# Minibinder mutations against an Asn/Gln amidotransferase domain-containing protein

The target is an Asn/Gln amidotransferase domain-containing protein from Actinomycetes bacterium.

Target sequence: MRSEVVRVLVADRTSVMLFEGAVAAGADPAPAATWITQDVAALRNAAGSDGALTAGHVADIVHLVADGTISGAGAKQALEDAFVSGAAIPEIVDSLQLKQVSDAGALGVFVDQVIDEHPDVVEKFRGGKDGVIGFLVGQLMQKAGGAANPKVAQELLRERLQG

Starting minibinder: MIVFKAKSLLEAFEKLYDRLGPEWEIIVSRLPDGRFLIQATKDGKTKYFILRKKNGIYIVEEIERQ

Folding the sequences together gives this model.
Amino acid sequence: MRSEVVRVLVADRTSVMLFEGAVAAGADPAPAATWITQDVAALRNAAGSDGALTAGHVADIVHLVADGTISGAGAKQALEDAFVSGAAIPEIVDSLQLKQVSDAGALGVFVDQVIDEHPDVVEKFRGGKDGVIGFLVGQLMQKAGGAANPKVAQELLRERLQG
Amino acid sequence: MIVFKAKSLLEAFEKLYDRLGPEWEIIVSRLPDGRFLIQATKDGKTKYFILRKKNGIYIVEEIERQ
């Protein structure tokens, strides 16, 4: 964990309590510290209060982002809602429909479409220009309407392009 | 801070990849407003970029965490 992040955490009792509680709930310390010192701190500063956030909220955010259930943008939205409402993160994720699509069958349809539509770019990738994968992922995300899990999409694209 | 400009989306990704190098893993997300968020990771370090189109030109900017 970066030393600057540690210094910010120890300067503030609420941040220490959130961090220790989130780690105790199984959250990876580095992302937990980042969320607390950046997004949570921003919410607390803007509101002038600690809101309704708990260590459990932070832990749930860290877990759901780590396993790809929600995007970072979705996580920020859920955290903002929980700050005001105090509602459980899974309830907020459900009510705001923040879950990403990670199903390989569903994503595979979009992957095949992107490959079929961009044979020139596929040829470049197979010829060694690995950097063009970002363009193909971008096209996939555009077709899937932004809900696709980008890590899963990129992995599936690489698998299909190697074959 | 603007890192570079490109004439096409494909060129933008090619230039970004060339600047970062093969050891950086990138993940590309599409934001609701149509911009692309690019997260680049190497050895626990993370960089974030926004790719957007303005006046027919693609602009890649490095930003703080989203």

All structures and binding effects here are predicted by computation, with no experimental measurement behind them.

## Y17H/I27L

In the starting binder, helix residue Tyr17 rests against target Asp130 and Gly131, and strand residue Ile27 against target Pro150 and Lys151. Predicted binding is improved, and this design becomes the current lead. His17 and Leu27 keep the same partners, so the contacts do not explain the gain, and neither mutation can be credited alone.

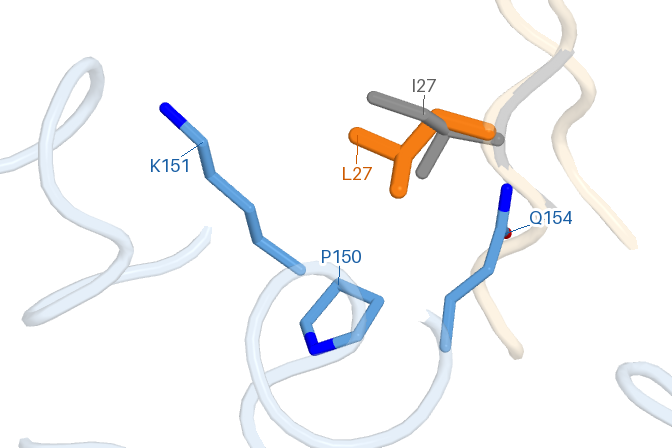
I27L beside target Pro150, Lys151 and Gln154, with the old side chain gray, the new one orange and target residues blue. Only one of the repeated predictions is pictured each time, with dashes for its possible hydrogen bonds; some don't hold up in repeat predictions, and the text doesn't count them.

## L27T/R30N

Binder Leu27 touches target Pro150 and Lys151, while Arg30, on the same strand, lies against target Met141 and Gln142. The pair is predicted to impair binding and is dropped. Thr27 keeps its partners, but Asn30 loses Gln142, and binder Arg65 loses its salt bridge to target Asp39. Short polar side chains may cover these surfaces poorly.

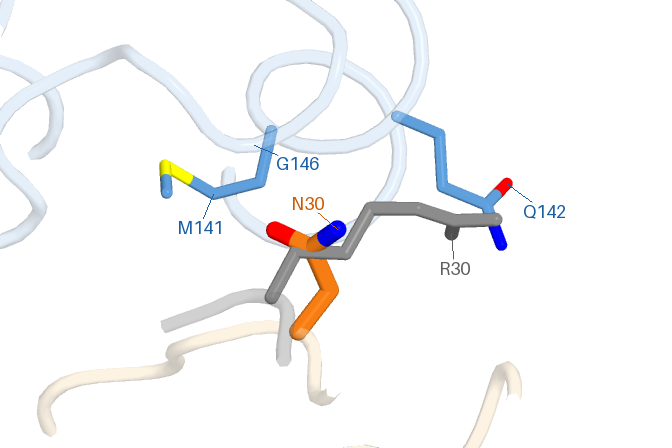
R30N with target Met141, Gln142 and Gly146.

## L10K

Leu10, on the binder helix, sits among target Val121, Val132 and Phe135. Predicted binding is sharply reduced, so leucine stays. The variant has no reliable placement on the target, probably because burying a charge in this hydrophobic patch is costly.

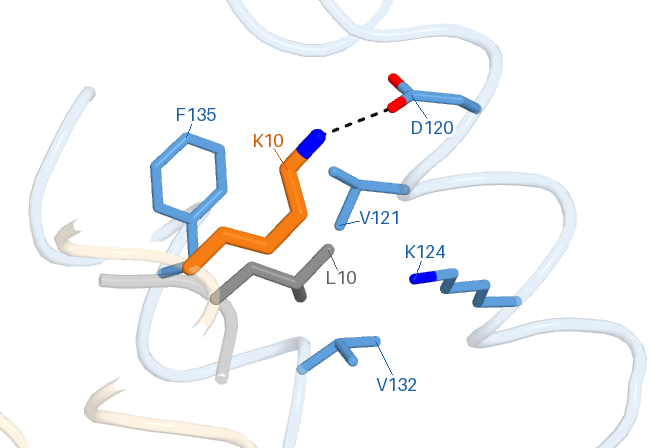
L10K with target Val121, Lys124, Val132 and Phe135.

## K47R

Lys47, on the binder's fourth strand, has no consistent target partner. Predicted binding is essentially unchanged, and the mutation is not kept. Arg47 also makes no steady contact, which likely explains why this charge-preserving swap matters little.

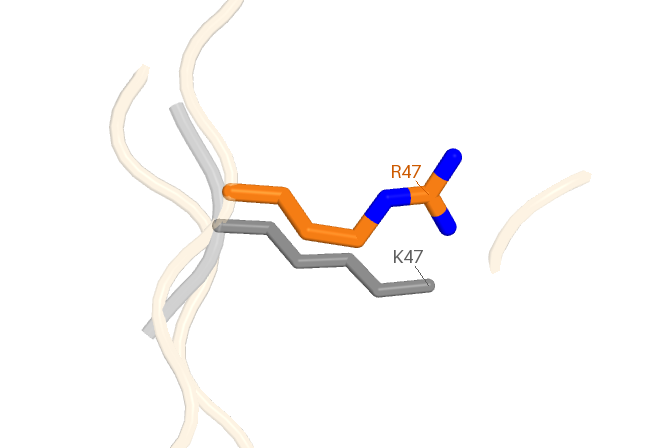
K47R, with no target residue close enough to draw.

## R30H/R65K

Binder Arg30 meets target Met141 and Gln142. Arg65, in the binder's tail, touches target Thr34 and Trp35, hydrogen-bonds to Gln38 and forms a salt bridge with Asp39. The design is predicted to bind about as well as the current lead, which stays. His30 keeps both partners while Lys65 holds none steadily, suggesting that the Arg65 contacts contribute little.

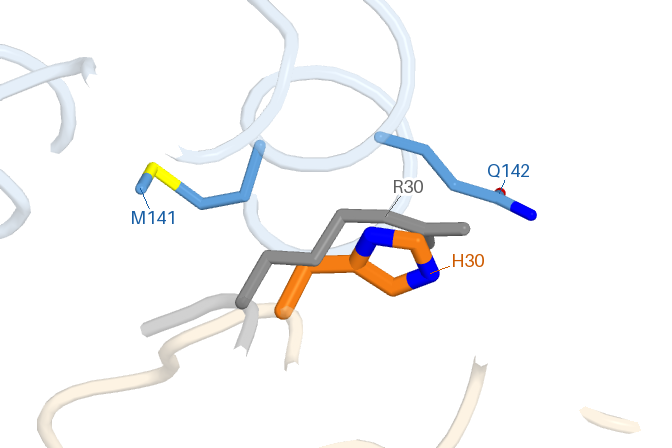
R30H with target Met141 and Gln142.

## F13L/E14Y

On the binder helix, Phe13 covers target Gly134 and Phe135, and Glu14 touches target Val132. This design is predicted to bind far worse and is discarded. Its position on the target is uncertain. Losing a flat ring over glycine or an acid near target Lys124 could be responsible.

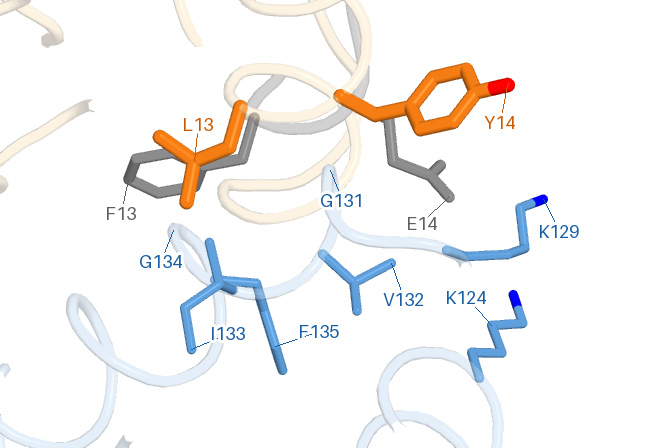
F13L/E14Y laid onto the earlier pose, with target Lys124, Val132, Gly134 and Phe135.

## L27I/F36L

Binder Leu27 contacts target Pro150 and Lys151, and Phe36, on the binder's third strand, lies over target Gly138. Predicted binding is greatly reduced, and neither mutation is kept. No dependable complex emerges. Since the starting design accommodates Ile27, F36L is the likelier cause: a broad ring may cover the surface at glycine better than leucine does.

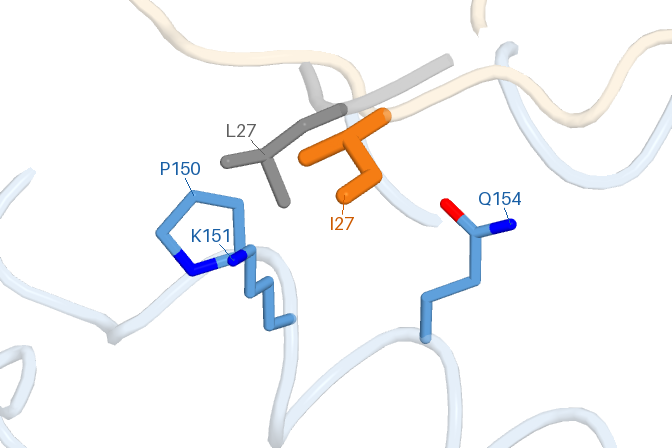
L27I with target Pro150, Lys151 and Gln154.

## H17M/V28T

Binder His17 touches target Asp130 and Gly131, while strand residue Val28 meets target Val137. The mutations are predicted to impair binding and are set aside. Met17 retains only Gly131, and Thr28 adds a hydrogen bond to the backbone of target Gly134. That bond may not repay the cost of burying a hydroxyl, though Met17 could also be responsible.

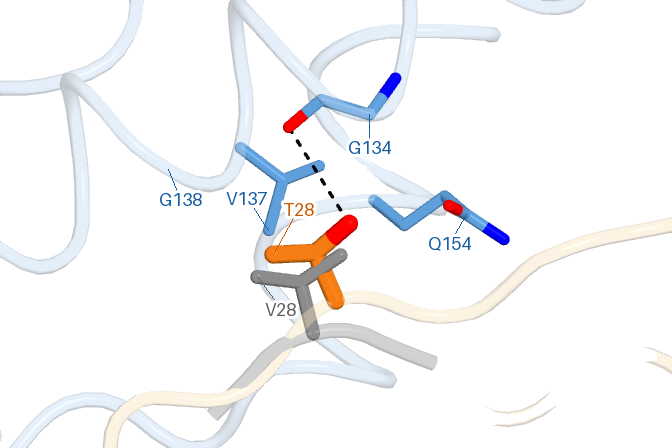
V28T with target Gly134, Val137, Gly138 and Gln154.

## R30L

Binder Arg30 lies along target Met141 and Gln142. Leucine is predicted to improve binding and enters the current lead. Leu30 keeps both partners and adds target Gly146. Elsewhere, binder Glu14 gains a salt bridge to target Lys124, and binder Val28 and Phe36 reach target Gly134 and Gln142, respectively. A compact hydrophobic side chain probably suits the methionine and lets the binder settle more closely.

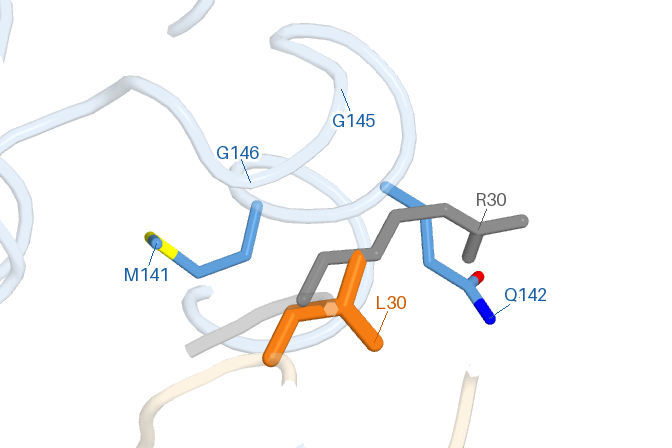
R30L with target Met141, Gln142, Gly145 and Gly146.

## E14G/L27M

Binder Glu14 pairs with target Lys124 and touches Val132; binder Leu27 meets target Pro150 and Lys151. Predicted binding is reduced, so the current lead stands. Met27 keeps its partners, but Gly14 only grazes target Gly131. The lost salt bridge and glycine's tendency to loosen helices are plausible causes, although neither mutation is tested alone.

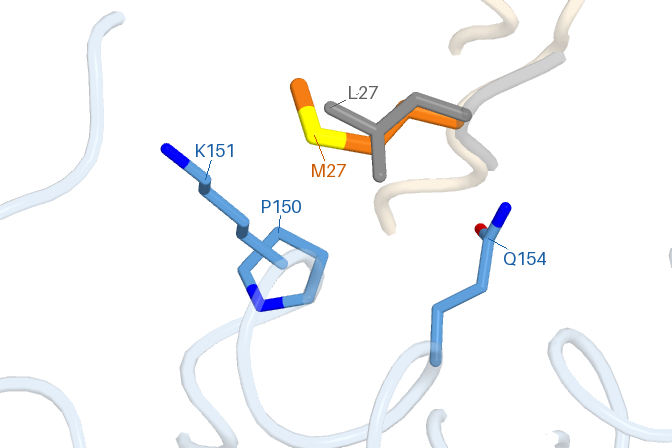
L27M with target Pro150, Lys151 and Gln154.

## S8T/F13H

Ser8, in a binder loop, has no steady target contact, while binder Phe13 covers target Gly134 and Phe135. Predicted binding is about the same, and the pair is not adopted. Thr8 stays unengaged, His13 keeps both partners, and binder Ser29 now touches target Pro150. Histidine's flat ring can apparently stand in for phenylalanine's.

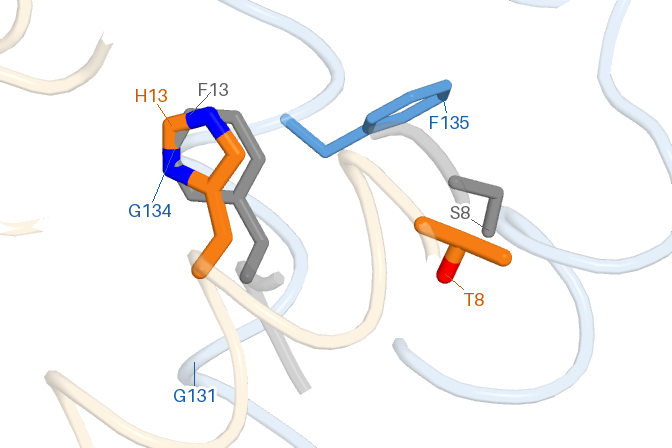
S8T/F13H with target Gly131, Gly134 and Phe135.

## F13H/L37Y

Binder Phe13 again starts against target Gly134 and Phe135, and Leu37, on the binder's third strand, has no regular target partner. The design is predicted to bind better and becomes the current lead. His13 preserves the ring's contacts, and Tyr37 makes no steady ones. Binder Ser29 gains target Pro150, while binder Ile26 loses its backbone hydrogen bond to target Gln154. The neutral S8T/F13H result points to Tyr37 or the combination, but the contacts do not show why.

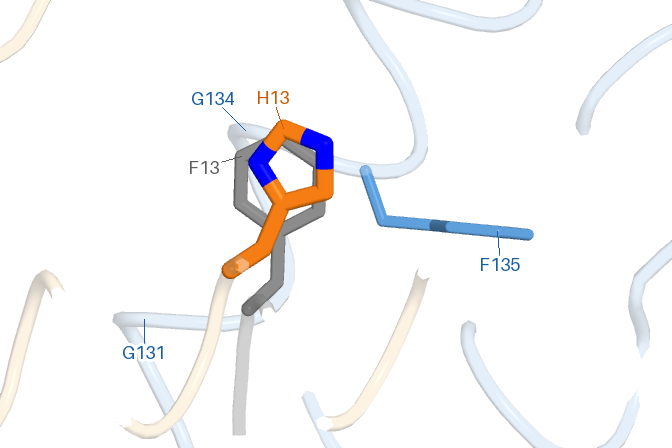
F13H with target Gly131, Gly134 and Phe135.

## M1S/H17K

Met1, on the binder's first strand, lacks a steady target contact, and binder His17 rests on target Gly131. Together the mutations are predicted to impair binding severely, and both are dropped. The binder docks differently, with neither new residue consistently engaged. Replacing a ring with a flexible, charged chain at position 17 is the more plausible cause.

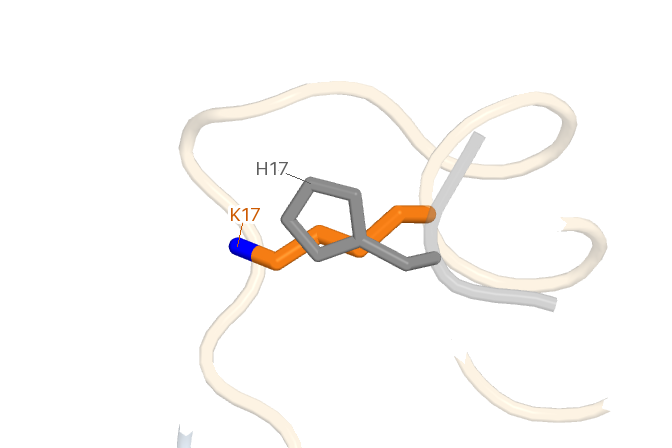
H17K with the old binder laid onto the new pose and no target residue close enough to draw.

## L27F

Binder Leu27 spans target Pro150 and Lys151. With phenylalanine, predicted binding is reduced, so leucine remains. Phe27 touches only Lys151, and binder Ser29 also loses Pro150. The larger, rigid ring seems to fit poorly beside the proline, despite being hydrophobic.

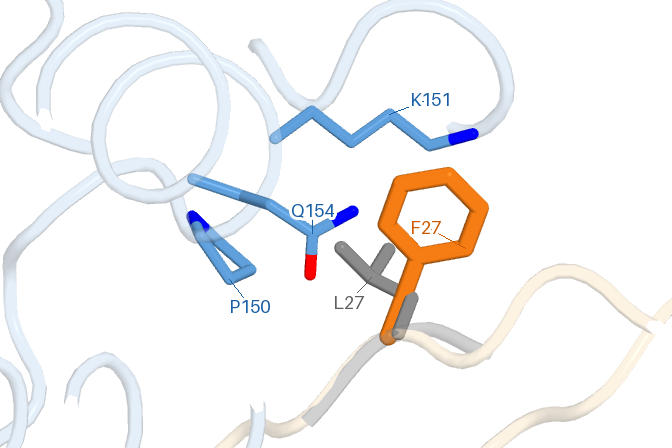
L27F with target Pro150, Lys151 and Gln154.

## I26T/K45I

Binder strand residues Ile26 and Lys45 only brush target Gln154 and Arg2, respectively. Predicted binding is effectively unchanged, leaving the current lead in place. Thr26 still grazes Gln154, which binder Leu27 now also touches, and Ile45 has no steady partner. Both mutated positions appear peripheral.

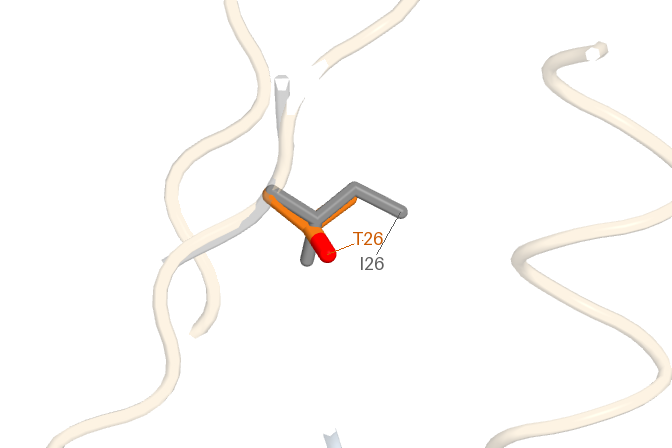
I26T, with no target residue near enough to show.

## H13A/V28S

Binder His13 covers target Gly134 and Phe135, and binder Val28 meets target Gly134 and Val137. The design is predicted to bind much worse and is not kept. Ala13 loses Gly134, while Ser28 keeps its partners and hydrogen-bonds to the Gly134 backbone. As with Thr28, an added hydrogen bond accompanies a poorer prediction. Lost nonpolar surface at either position probably outweighs it.

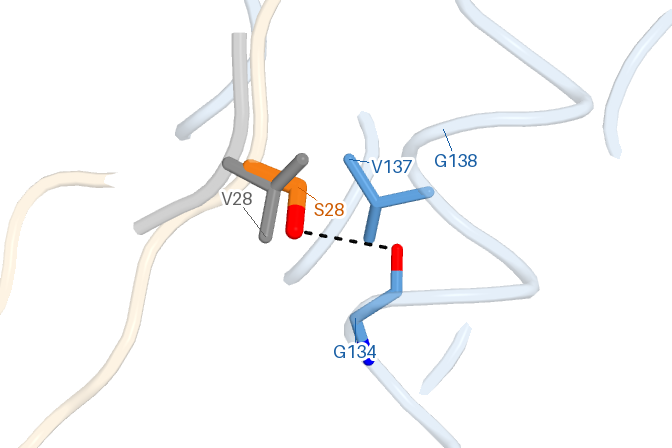
V28S with target Gly134, Val137 and Gly138.

## L9A/E14K

On the binder helix, Leu9 touches target Phe135, and Glu14 contacts target Val132 and pairs with Lys124. Predicted binding is strongly reduced, and the pair is discarded. The binder cannot be placed with confidence. Alanine likely leaves Phe135 less covered, and Lys14 may repel Lys124, but the effects cannot be separated.

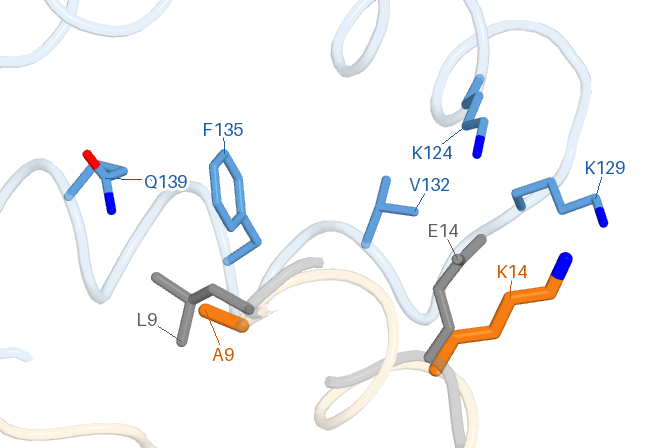
L9A/E14K laid onto the earlier pose, with target Lys124, Lys129, Val132 and Phe135.

## Final design: F13H/Y17H/I27L/R30L/L37Y

The best design overall carries these mutations. It has a confidently modelled interface and is predicted to bind far better than the start.

Final sequence: MIVFKAKSLLEAHEKLHDRLGPEWEILVSLLPDGRFYIQATKDGKTKYFILRKKNGIYIVEEIERQ

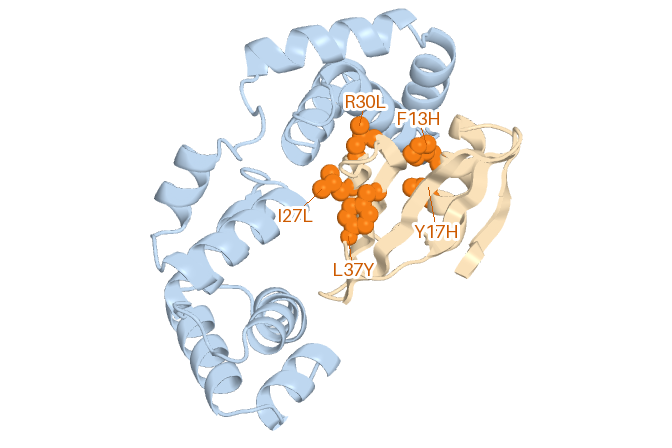
The final complex, with the target pale blue, the binder pale orange and side chains that differ from the start as orange spheres.

The predictions favor a binder helix that sets hydrophobic Leu9 and Leu10 against the patch around target Phe135. They also favor flat rings at binder positions 13, 17 and 36, over target Gly134, Gly131 and Gly138, respectively, and an acid at 14 facing target Lys124. These ring and acid preferences are inferred from paired mutations. Along the binder's second strand, aliphatic side chains fare best: Leu27 at target Pro150, Val28 at target Val137 and Leu30 at target Met141. Binder Tyr37 is worth retaining although its role is unexplained.

The same predictions argue against lysine at binder position 10 and phenylalanine at 27. With less certainty, they also disfavor lysine at 14 or 17, removal of the interface rings, and small polar residues at 27, 28 or 30, even where these add a hydrogen bond.